Q: The target is glutathione S-transferase from Actinomycetes: MTELLHLTEPGLWEAALAAGVYEGSTRGRTLAEEGFIHCSLPEQLEAVAALVYGDHPGPLVVLVIDTELVDVPIRYEAPAPGAPEYPHLYGPLPTSAVVEVRPWAAA

The starting nanobody, numbered sequentially rather than by an antibody scheme, is: EVQLLESGGGEVQPGGSLRLSCAASGFTIRYYDMSWYRQAPGKQREWVSVIAYPGNTYYAESVKGRFTISRDNAKNTLYLQMSSLRAEDTAVYYCARMQPGPSEENPDSWGQGTLVTVKP

Predicted structure:
């Protein structure tokens, strides 16, 4: 099982459960606006939390995604030449592909 | 309406420093990849630097170690700190918002540009 991570707000996840799909992308941006959902490898999550959500006042959750359950294209893309690649989901994330939801523990 | 307004250009001696600013309006700068480009006389516009998701910075090889891109999300402003300037850095510098969606390398909005001249 290959896992990807997605850091998001609990309210967005709760809405996704009601709809059966998650359509957020990153802080303040939807899948429709961005064109894909921003995800992270495990070693990338702390940087995303600090850089994207460092001044976010509320709680966050980590969606643990089983890539074998994802039914949309997954591309690993770098934001600039020589930069590390980040996983991008090119379509809605079915909530059934999320196998664990854990609190983000910024300590 | 998306607008980008560059400032801070001017004349400088070789080895000098300048800080360029780009005031953004009509969108929230924090949520977009933002770049600097430059165009020297008679040349094509070339990429200089980007601050890109999740917030890391990247640079063209020709400016790496001398230029620093940053932003102030509270002021909705992008910066380029330029140091150790050389004659080859003479150009009009443009702030750009990168296109959302699958092609983050293509700008969708540009500023008017600010001229940087490094005296010979």
């Amino acid at each position: 099982m290959t896992e990807l991570l997605h850091l998001t707000e609990p309210g967005l996840w709760e809405a996704a459960l009601a709809a059966g799909v998650y359509e957020g992308s990153t802080r303040g941006r939807t899948l429709a606006e961005e064109g894909f959902i921003h995800c992270s490898l495990p070693e990338q999550l702390e940087a995303v939390a600090a850089l994207v959500y460092g001044d976010h006042p509320g709680p966050l959750v980590v969606l643990v995604i089983d890539t074998e359950l994802v039914d949309v294209p997954i591309r690993y893309e770098a934001p600039a030449p020589g930069a590390p690649e980040y996983p991008h989901l090119y379509g809605p994330l079915p909530t059934s592909a999320v196998v664990e939801v854990r609190p983000w523990a910024a300590a | 309406e998306v607008q980008l307004l560059e400032s801070g250009g001017g004349e400088v001696q070789p080895g000098g420093s300048l800080r360029l600013s780009c005031a953004a309006s009509g969108f929230t700068i924090r949520y977009y990849d933002m770049s600097w480009y430059r165009q020297a006389p008679g040349k094509q516009r070339e990429w200089v630097s980007v601050i890109a998701y999740p917030g890391n910075t990247y640079y063209a090889e020709s400016v790496k170690g001398r230029f620093t891109i940053s932003r102030d999300n509270a002021k909705n402003t992008l910066y380029l700190q330029m140091s150790s300037l050389r004659a080859e850095d003479t150009a009009v510098y443009y702030c750009a918002r990168m296109q959302p969606g699958p092609s983050e390398e293509n700008p969708d909005s540009w500023g008017q540009g600010t001229l940087v001249t490094v005296k010979p």

A: All structures and binding outcomes here are computed predictions, not measurements.

Q: How does P54Y, in the binder's CDR2, fare?

A: It scores far below the starting design. Binder P54 rests against target V48, L51 and Y86, whereas the tyrosine variant has no reliable placement on the target. This hydrophobic patch may suit a compact ring, and proline may also hold the loop in shape.

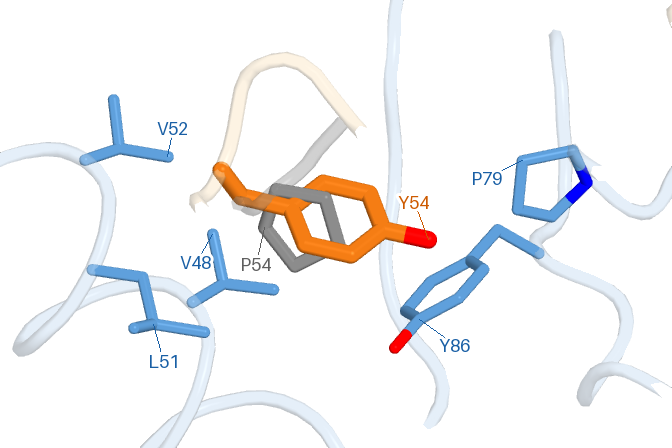
Binder P54Y near target V48, L51 and Y86, with the old side chain gray, the new one orange and target residues blue. These views use one predicted model apiece and draw its polar contacts as dashes; the text goes by what most predictions agree on, which may be fewer bonds.

Q: What about G55W+G101H, in CDR2 and CDR3?

A: The pair brings a large predicted loss. Binder G55 only grazes target L51, while G101 forms a backbone hydrogen bond with target E34. After the change, the binding position is uncertain. Either glycine could be providing room or backbone freedom that a large side chain takes away.

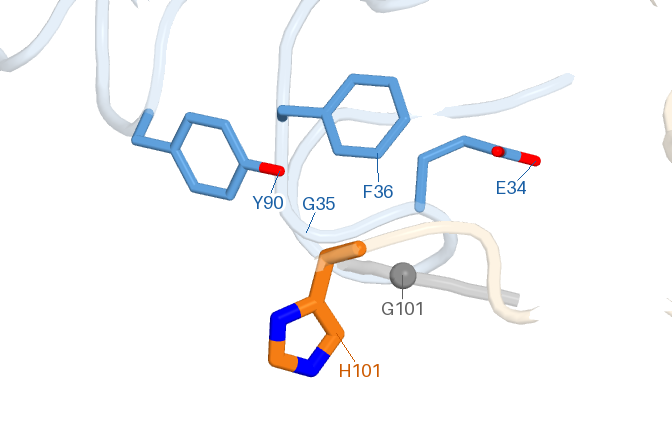
Binder G101H beside target E34, F36 and Y90.

Q: And N56L+P102Y, in the same two loops?

A: This variant is much less likely to bind, by the model. Both original residues make only faint contact, binder N56 with target L51 and Y86, and binder P102 with target F36, E77 and Y90. The variant yields no dependable complex, and those light contacts do not explain why.

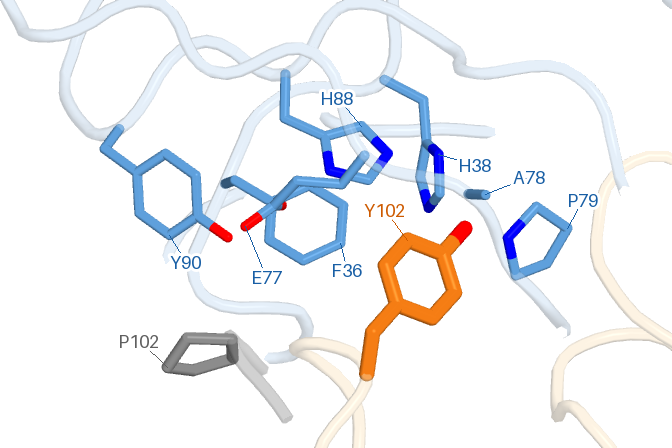
Binder P102Y laid onto the earlier design's pose, near target F36, E77 and Y90.

Q: What happens with Y32F+E104V, in CDR1 and CDR3?

A: It outperforms the start in silico and becomes the best design so far, so both mutations carry forward. Lacking the hydroxyl, binder F32 gives up a hydrogen bond to target R29 but still leans on it. Where binder E104 only brushed target P79, V104 forms a backbone hydrogen bond with it and lies against A80.

Binder P102 also settles onto target F36 and E77, and S103 onto target P79. Meanwhile, binder A52 and Y58 leave target P79, and binder Y53 leaves target V52. An uncharged valine may suit the target's proline- and alanine-rich loop better than glutamate, but neither mutation can be credited separately.

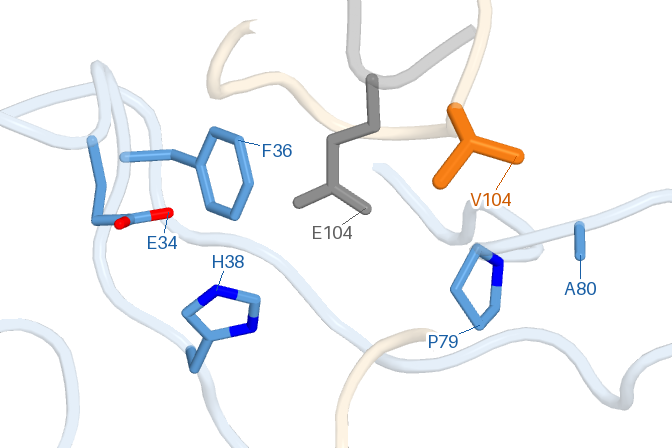
Binder E104V with target F36, P79 and A80.

Q: How does Y53T in CDR2 compare with that design?

A: It is expected to be a much weaker binder. Binder Y53 lies against target T26 and H38, and with threonine the nanobody cannot be placed with confidence. A short, branched side chain probably cannot cover the surface that the aromatic ring reaches.

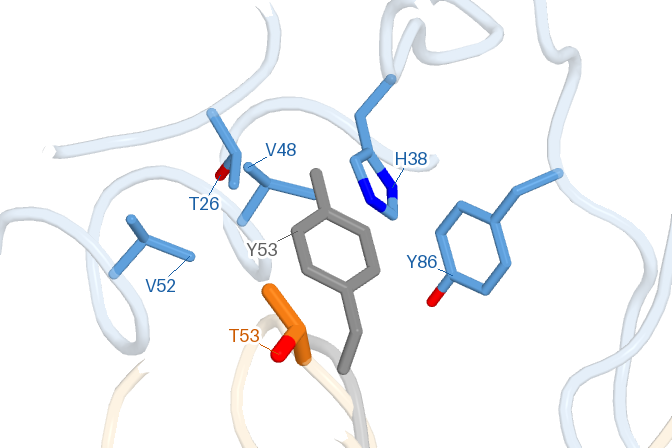
Binder Y53T near target T26 and H38.

Q: What does R30Y do in CDR1?

A: It underperforms by a wide margin in silico. Binder R30 forms a salt bridge with target D55 and touches target R27, despite their shared positive charge. Tyrosine removes that repulsion, yet no trustworthy pose emerges. The missing salt bridge, the added ring or both could be responsible.

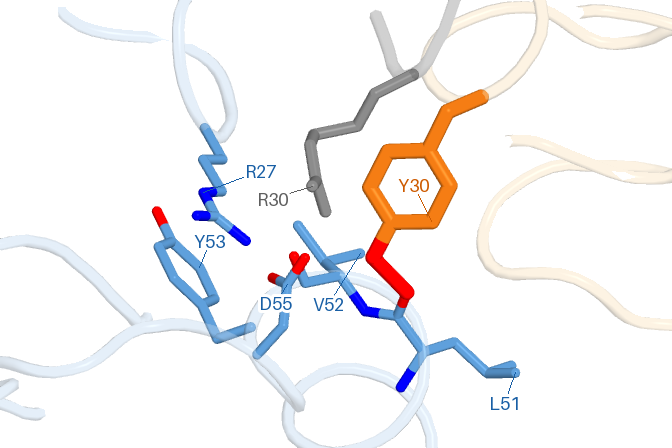
Binder R30Y near target R27 and D55.

Q: And R30S+F32Y, both in CDR1?

A: This is a predicted loss, though a smaller one. Binder S30 has no lasting target contact, so the links to target D55 and R27 disappear. Binder Y32 recovers its hydrogen bond to target R29, while binder Y53 and P100 pick up target V52 and E34, respectively. The complex can apparently form without the salt bridge, although the two mutations' effects cannot be separated.

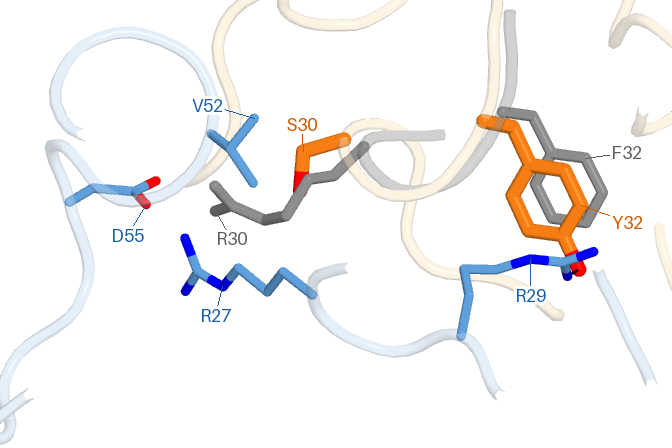
Binder R30S+F32Y with target R27, R29 and D55.

Q: What comes of S103E in CDR3?

A: It scores far below the best design so far. Binder S103 sits against target P79, but glutamate finds no stable partner. Binder V104 loses its backbone bond to target P79, and binder P102 and R30 come away from target F36 and R27. New CDR2 contacts with target V52, P79 and P84 do not compensate. A longer, charged side chain seems poorly suited beside the target's nonpolar proline.

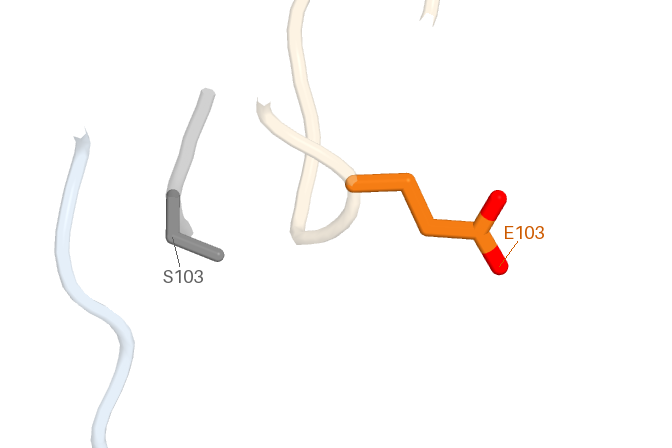
Binder S103E, with the old binder laid onto the new pose and no target residue close enough to draw.

Q: And its neighbour, P102R?

A: The predicted loss is large. Binder P102 nestles against target F36 and E77, whereas arginine merely skims target A78, forming no salt bridge with E77. Binder S103 and V104 also lose their hold on target P79, even as CDR2 gains contacts. Proline's rigid ring probably helps align this stretch of CDR3.

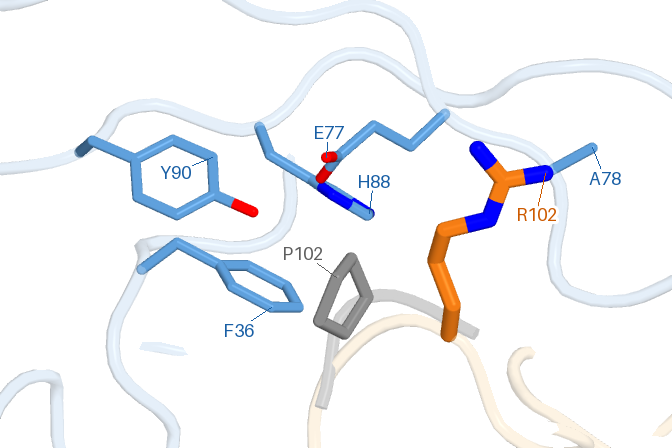
Binder P102R near target F36, E77 and A78.

Q: How about Y31R+Y53F, across CDR1 and CDR2?

A: By the model, binding becomes far less likely. Binder Y31 lies along target R27, G28 and R29, and binder Y53 meets target T26 and H38, but the variant has no clear docking position. The new arginine may be repelled by the target's two, or the hydroxyl of binder Y53 may matter.

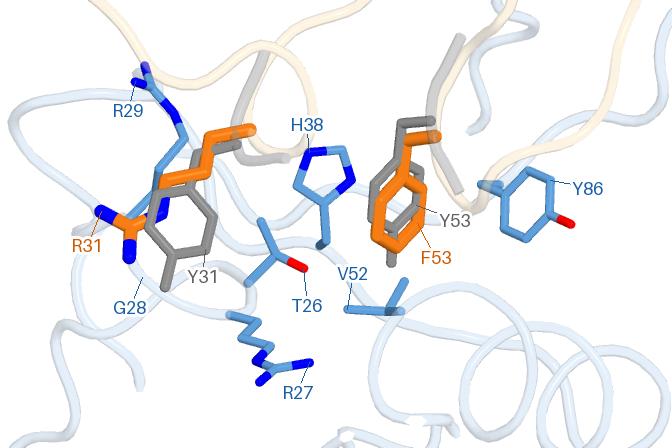
Binder Y31R+Y53F with target T26, R27, R29 and H38.

Q: What is the effect of V104Q in CDR3?

A: It is expected to be a weaker binder. Glutamine keeps neither valine's backbone bond to target P79 nor its contact with A80. Binder P102 and R30 also slip off target F36 and R27, while binder Y53 and P100 gain contacts. Since glutamine has the same backbone groups, a small hydrophobic side chain presumably helps position them for bonding.

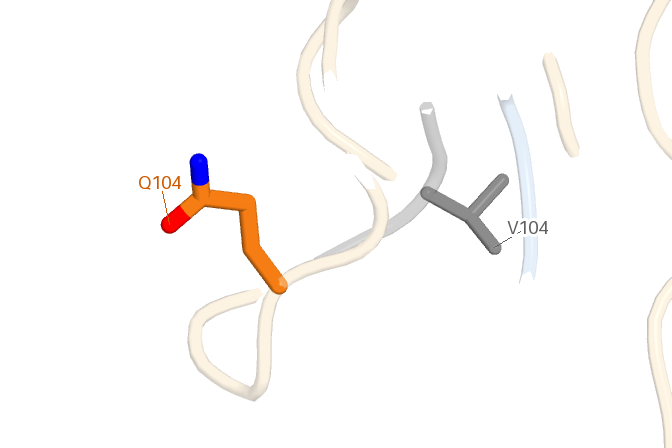
Binder V104Q, with the old binder laid onto the new pose and no target residue within drawing range.

Q: Where does R30W in CDR1 land?

A: It scores far below the best design so far. Tryptophan cannot reproduce arginine's salt bridge to target D55, and no credible complex appears. Both aromatic replacements fare worse than the serine-containing pair, which suggests that ring bulk adds to the cost, though F32Y clouds that comparison.

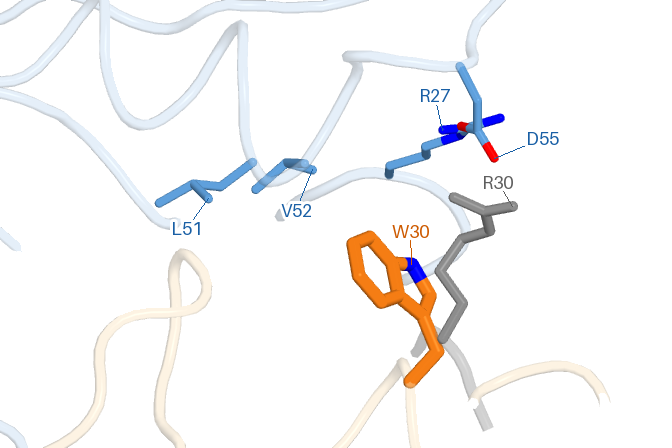
Binder R30W near target R27, V52 and D55.

Q: What about F32Y+P102S, in CDR1 and CDR3?

A: The pair heavily underperforms in silico. Binder F32 touches target R29 and binder P102 touches target F36 and E77, but the variant's contacts are unresolved. A loop loosened by serine would agree with the P102R result, although this trial does not isolate it.

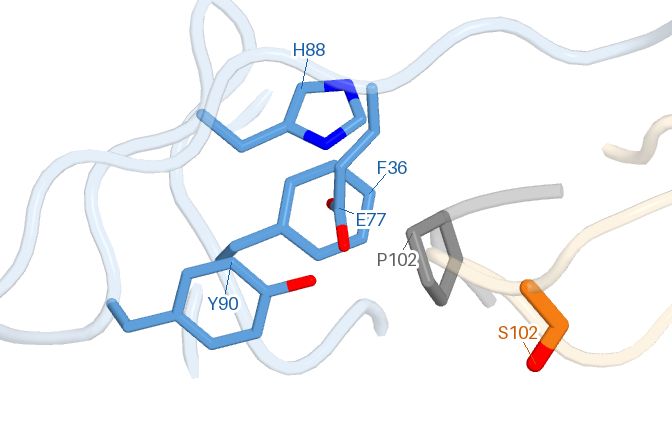
Binder P102S beside target F36 and E77.

Q: And R30S+Y53Q, in CDR1 and CDR2?

A: A much weaker binder is expected. The mutations remove both the charge that pairs with target D55 and the ring that meets target T26 and H38, leaving no reliable pose. Either change could contribute.

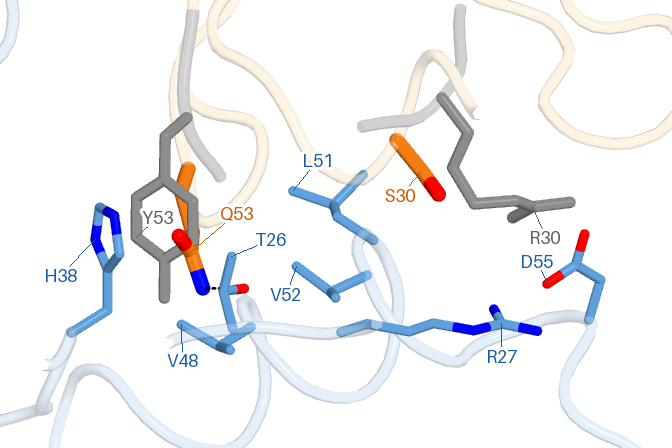
Binder R30S+Y53Q with target T26, R27, H38 and D55.

Q: How does P54Y fare now that Y32F+E104V is in place?

A: It is again a large predicted loss. Binder P54 still fits against target V48, L51 and Y86, and tyrosine again leaves the placement uncertain. The added CDR3 contacts apparently cannot offset a bulky residue here.

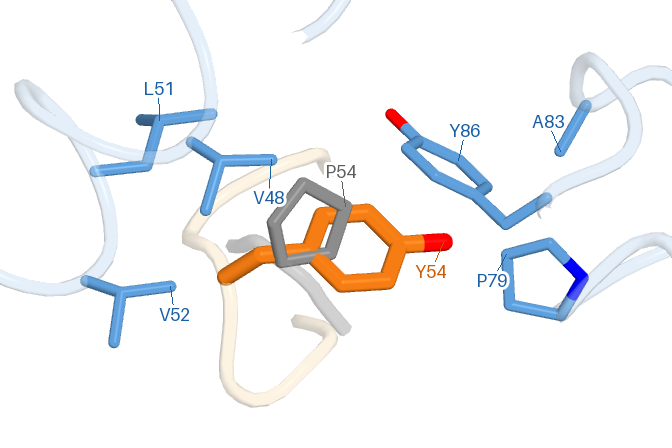
Binder P54Y laid onto the earlier design's pose, near target V48, L51 and Y86.

Q: What does F32Q+P54V do, in CDR1 and CDR2?

A: It makes binding much less likely, by the model. The binder gives up its aromatic ring against target R29 and its proline against target V48, L51 and Y86, and no convincing arrangement results. Valine is compact and hydrophobic, so proline's backbone constraint may matter, but F32Q could equally be the cause.

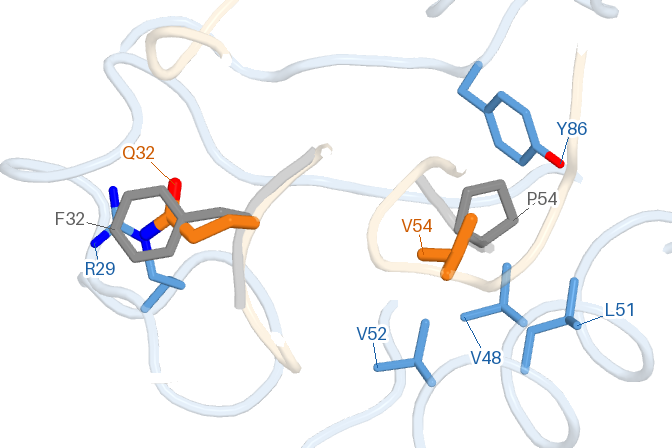
Binder F32Q+P54V laid onto the earlier design's pose, with target R29, V48, L51 and Y86.

Q: And Y53V+Y58N, both in CDR2?

A: This variant scores far below the best design so far. Binder Y53 covers target T26 and H38, and binder Y58 covers target A80 and A83. With smaller side chains, the interface is ill defined. Lost aromatic surface is a plausible reason, at either position.

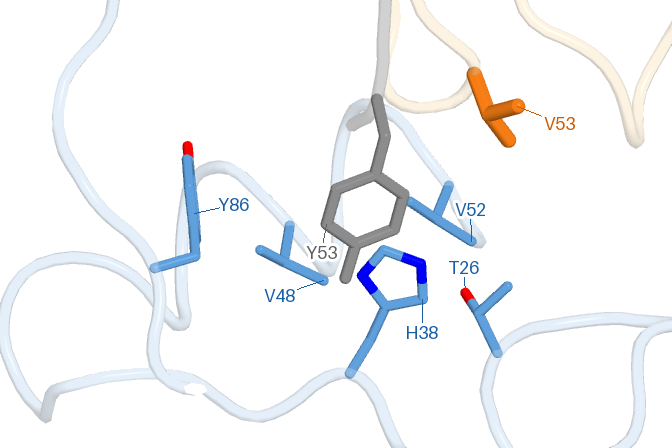
Binder Y53V laid onto the earlier design's pose, near target T26 and H38.

Q: What happens with P100R+S103Q in CDR3?

A: It underperforms sharply in silico. Binder P100 lightly touches target R29, E33 and E34, and binder S103 rests on target P79. Despite the nearby glutamates, the arginine-bearing variant finds no dependable fit. Losing proline's stiffness or lengthening residue 103 might disturb the loop.

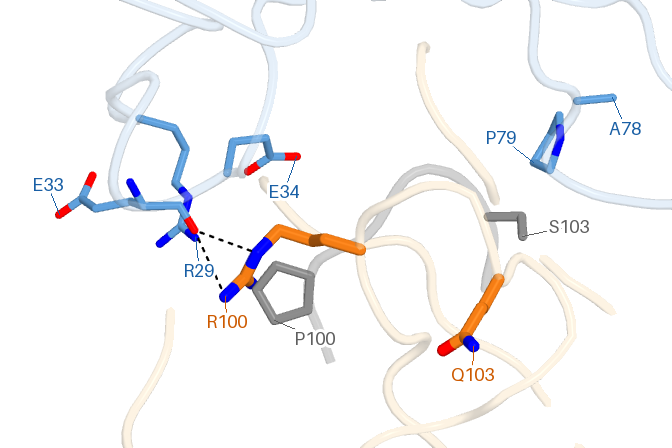
Binder P100R+S103Q with target R29, E33, E34 and P79.

Q: How does Y31H in CDR1 fare?

A: It gives a predicted gain and is kept. Binder Y31 contacts target R27, G28 and R29, while histidine retains only G28 and R29. A smaller ring may sit more comfortably on this loop, but the contacts alone do not explain the improvement.

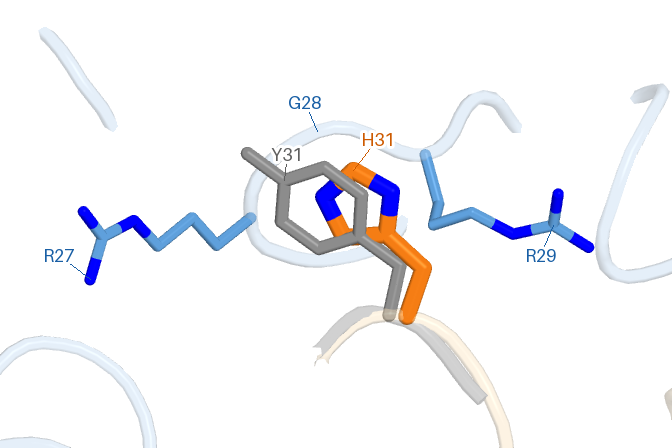
Binder Y31H beside target R27, G28 and R29.

Q: Which design is best overall?

A: The one carrying Y31H+Y32F+E104V scores far above the start, with moderate confidence in its predicted interface: EVQLLESGGGEVQPGGSLRLSCAASGFTIRHFDMSWYRQAPGKQREWVSVIAYPGNTYYAESVKGRFTISRDNAKNTLYLQMSSLRAEDTAVYYCARMQPGPSVENPDSWGQGTLVTVKP

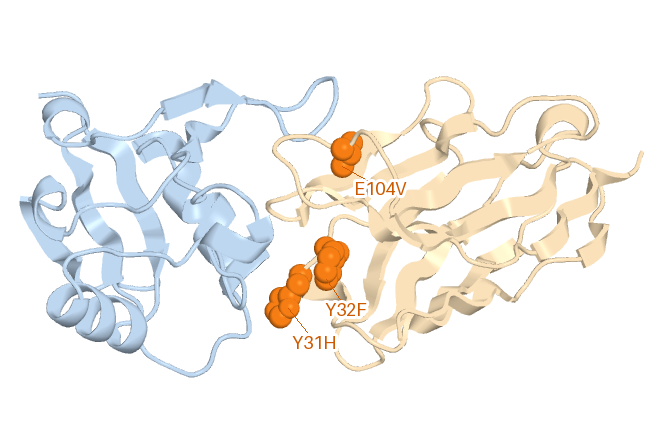
The whole final complex, with the target pale blue, the binder pale orange and the side chains of Y31H+Y32F+E104V as orange spheres.

Q: What does this target want from a binder?

A: The predictions favor contact from all three binder loops. In CDR1, they favor arginine at 30 to pair with target D55, and histidine over tyrosine at 31, against target G28 and R29. Binder F32 is retained, though its own contribution is unknown.

In CDR2, they favor tyrosine at 53 against target T26 and H38, and compact proline at 54 on target V48, L51 and Y86. Binder Y58 adds contact with target A80 and A83, but is never changed alone.

In CDR3, they favor proline at 102 on target F36 and E77, then small, uncharged serine at 103 and hydrophobic valine at 104 along target P79 and A80, with a backbone hydrogen bond from V104.

They disfavor bulky aromatics at binder positions 30 and 54, a short side chain at 53, and long charged or polar residues at 102 to 104.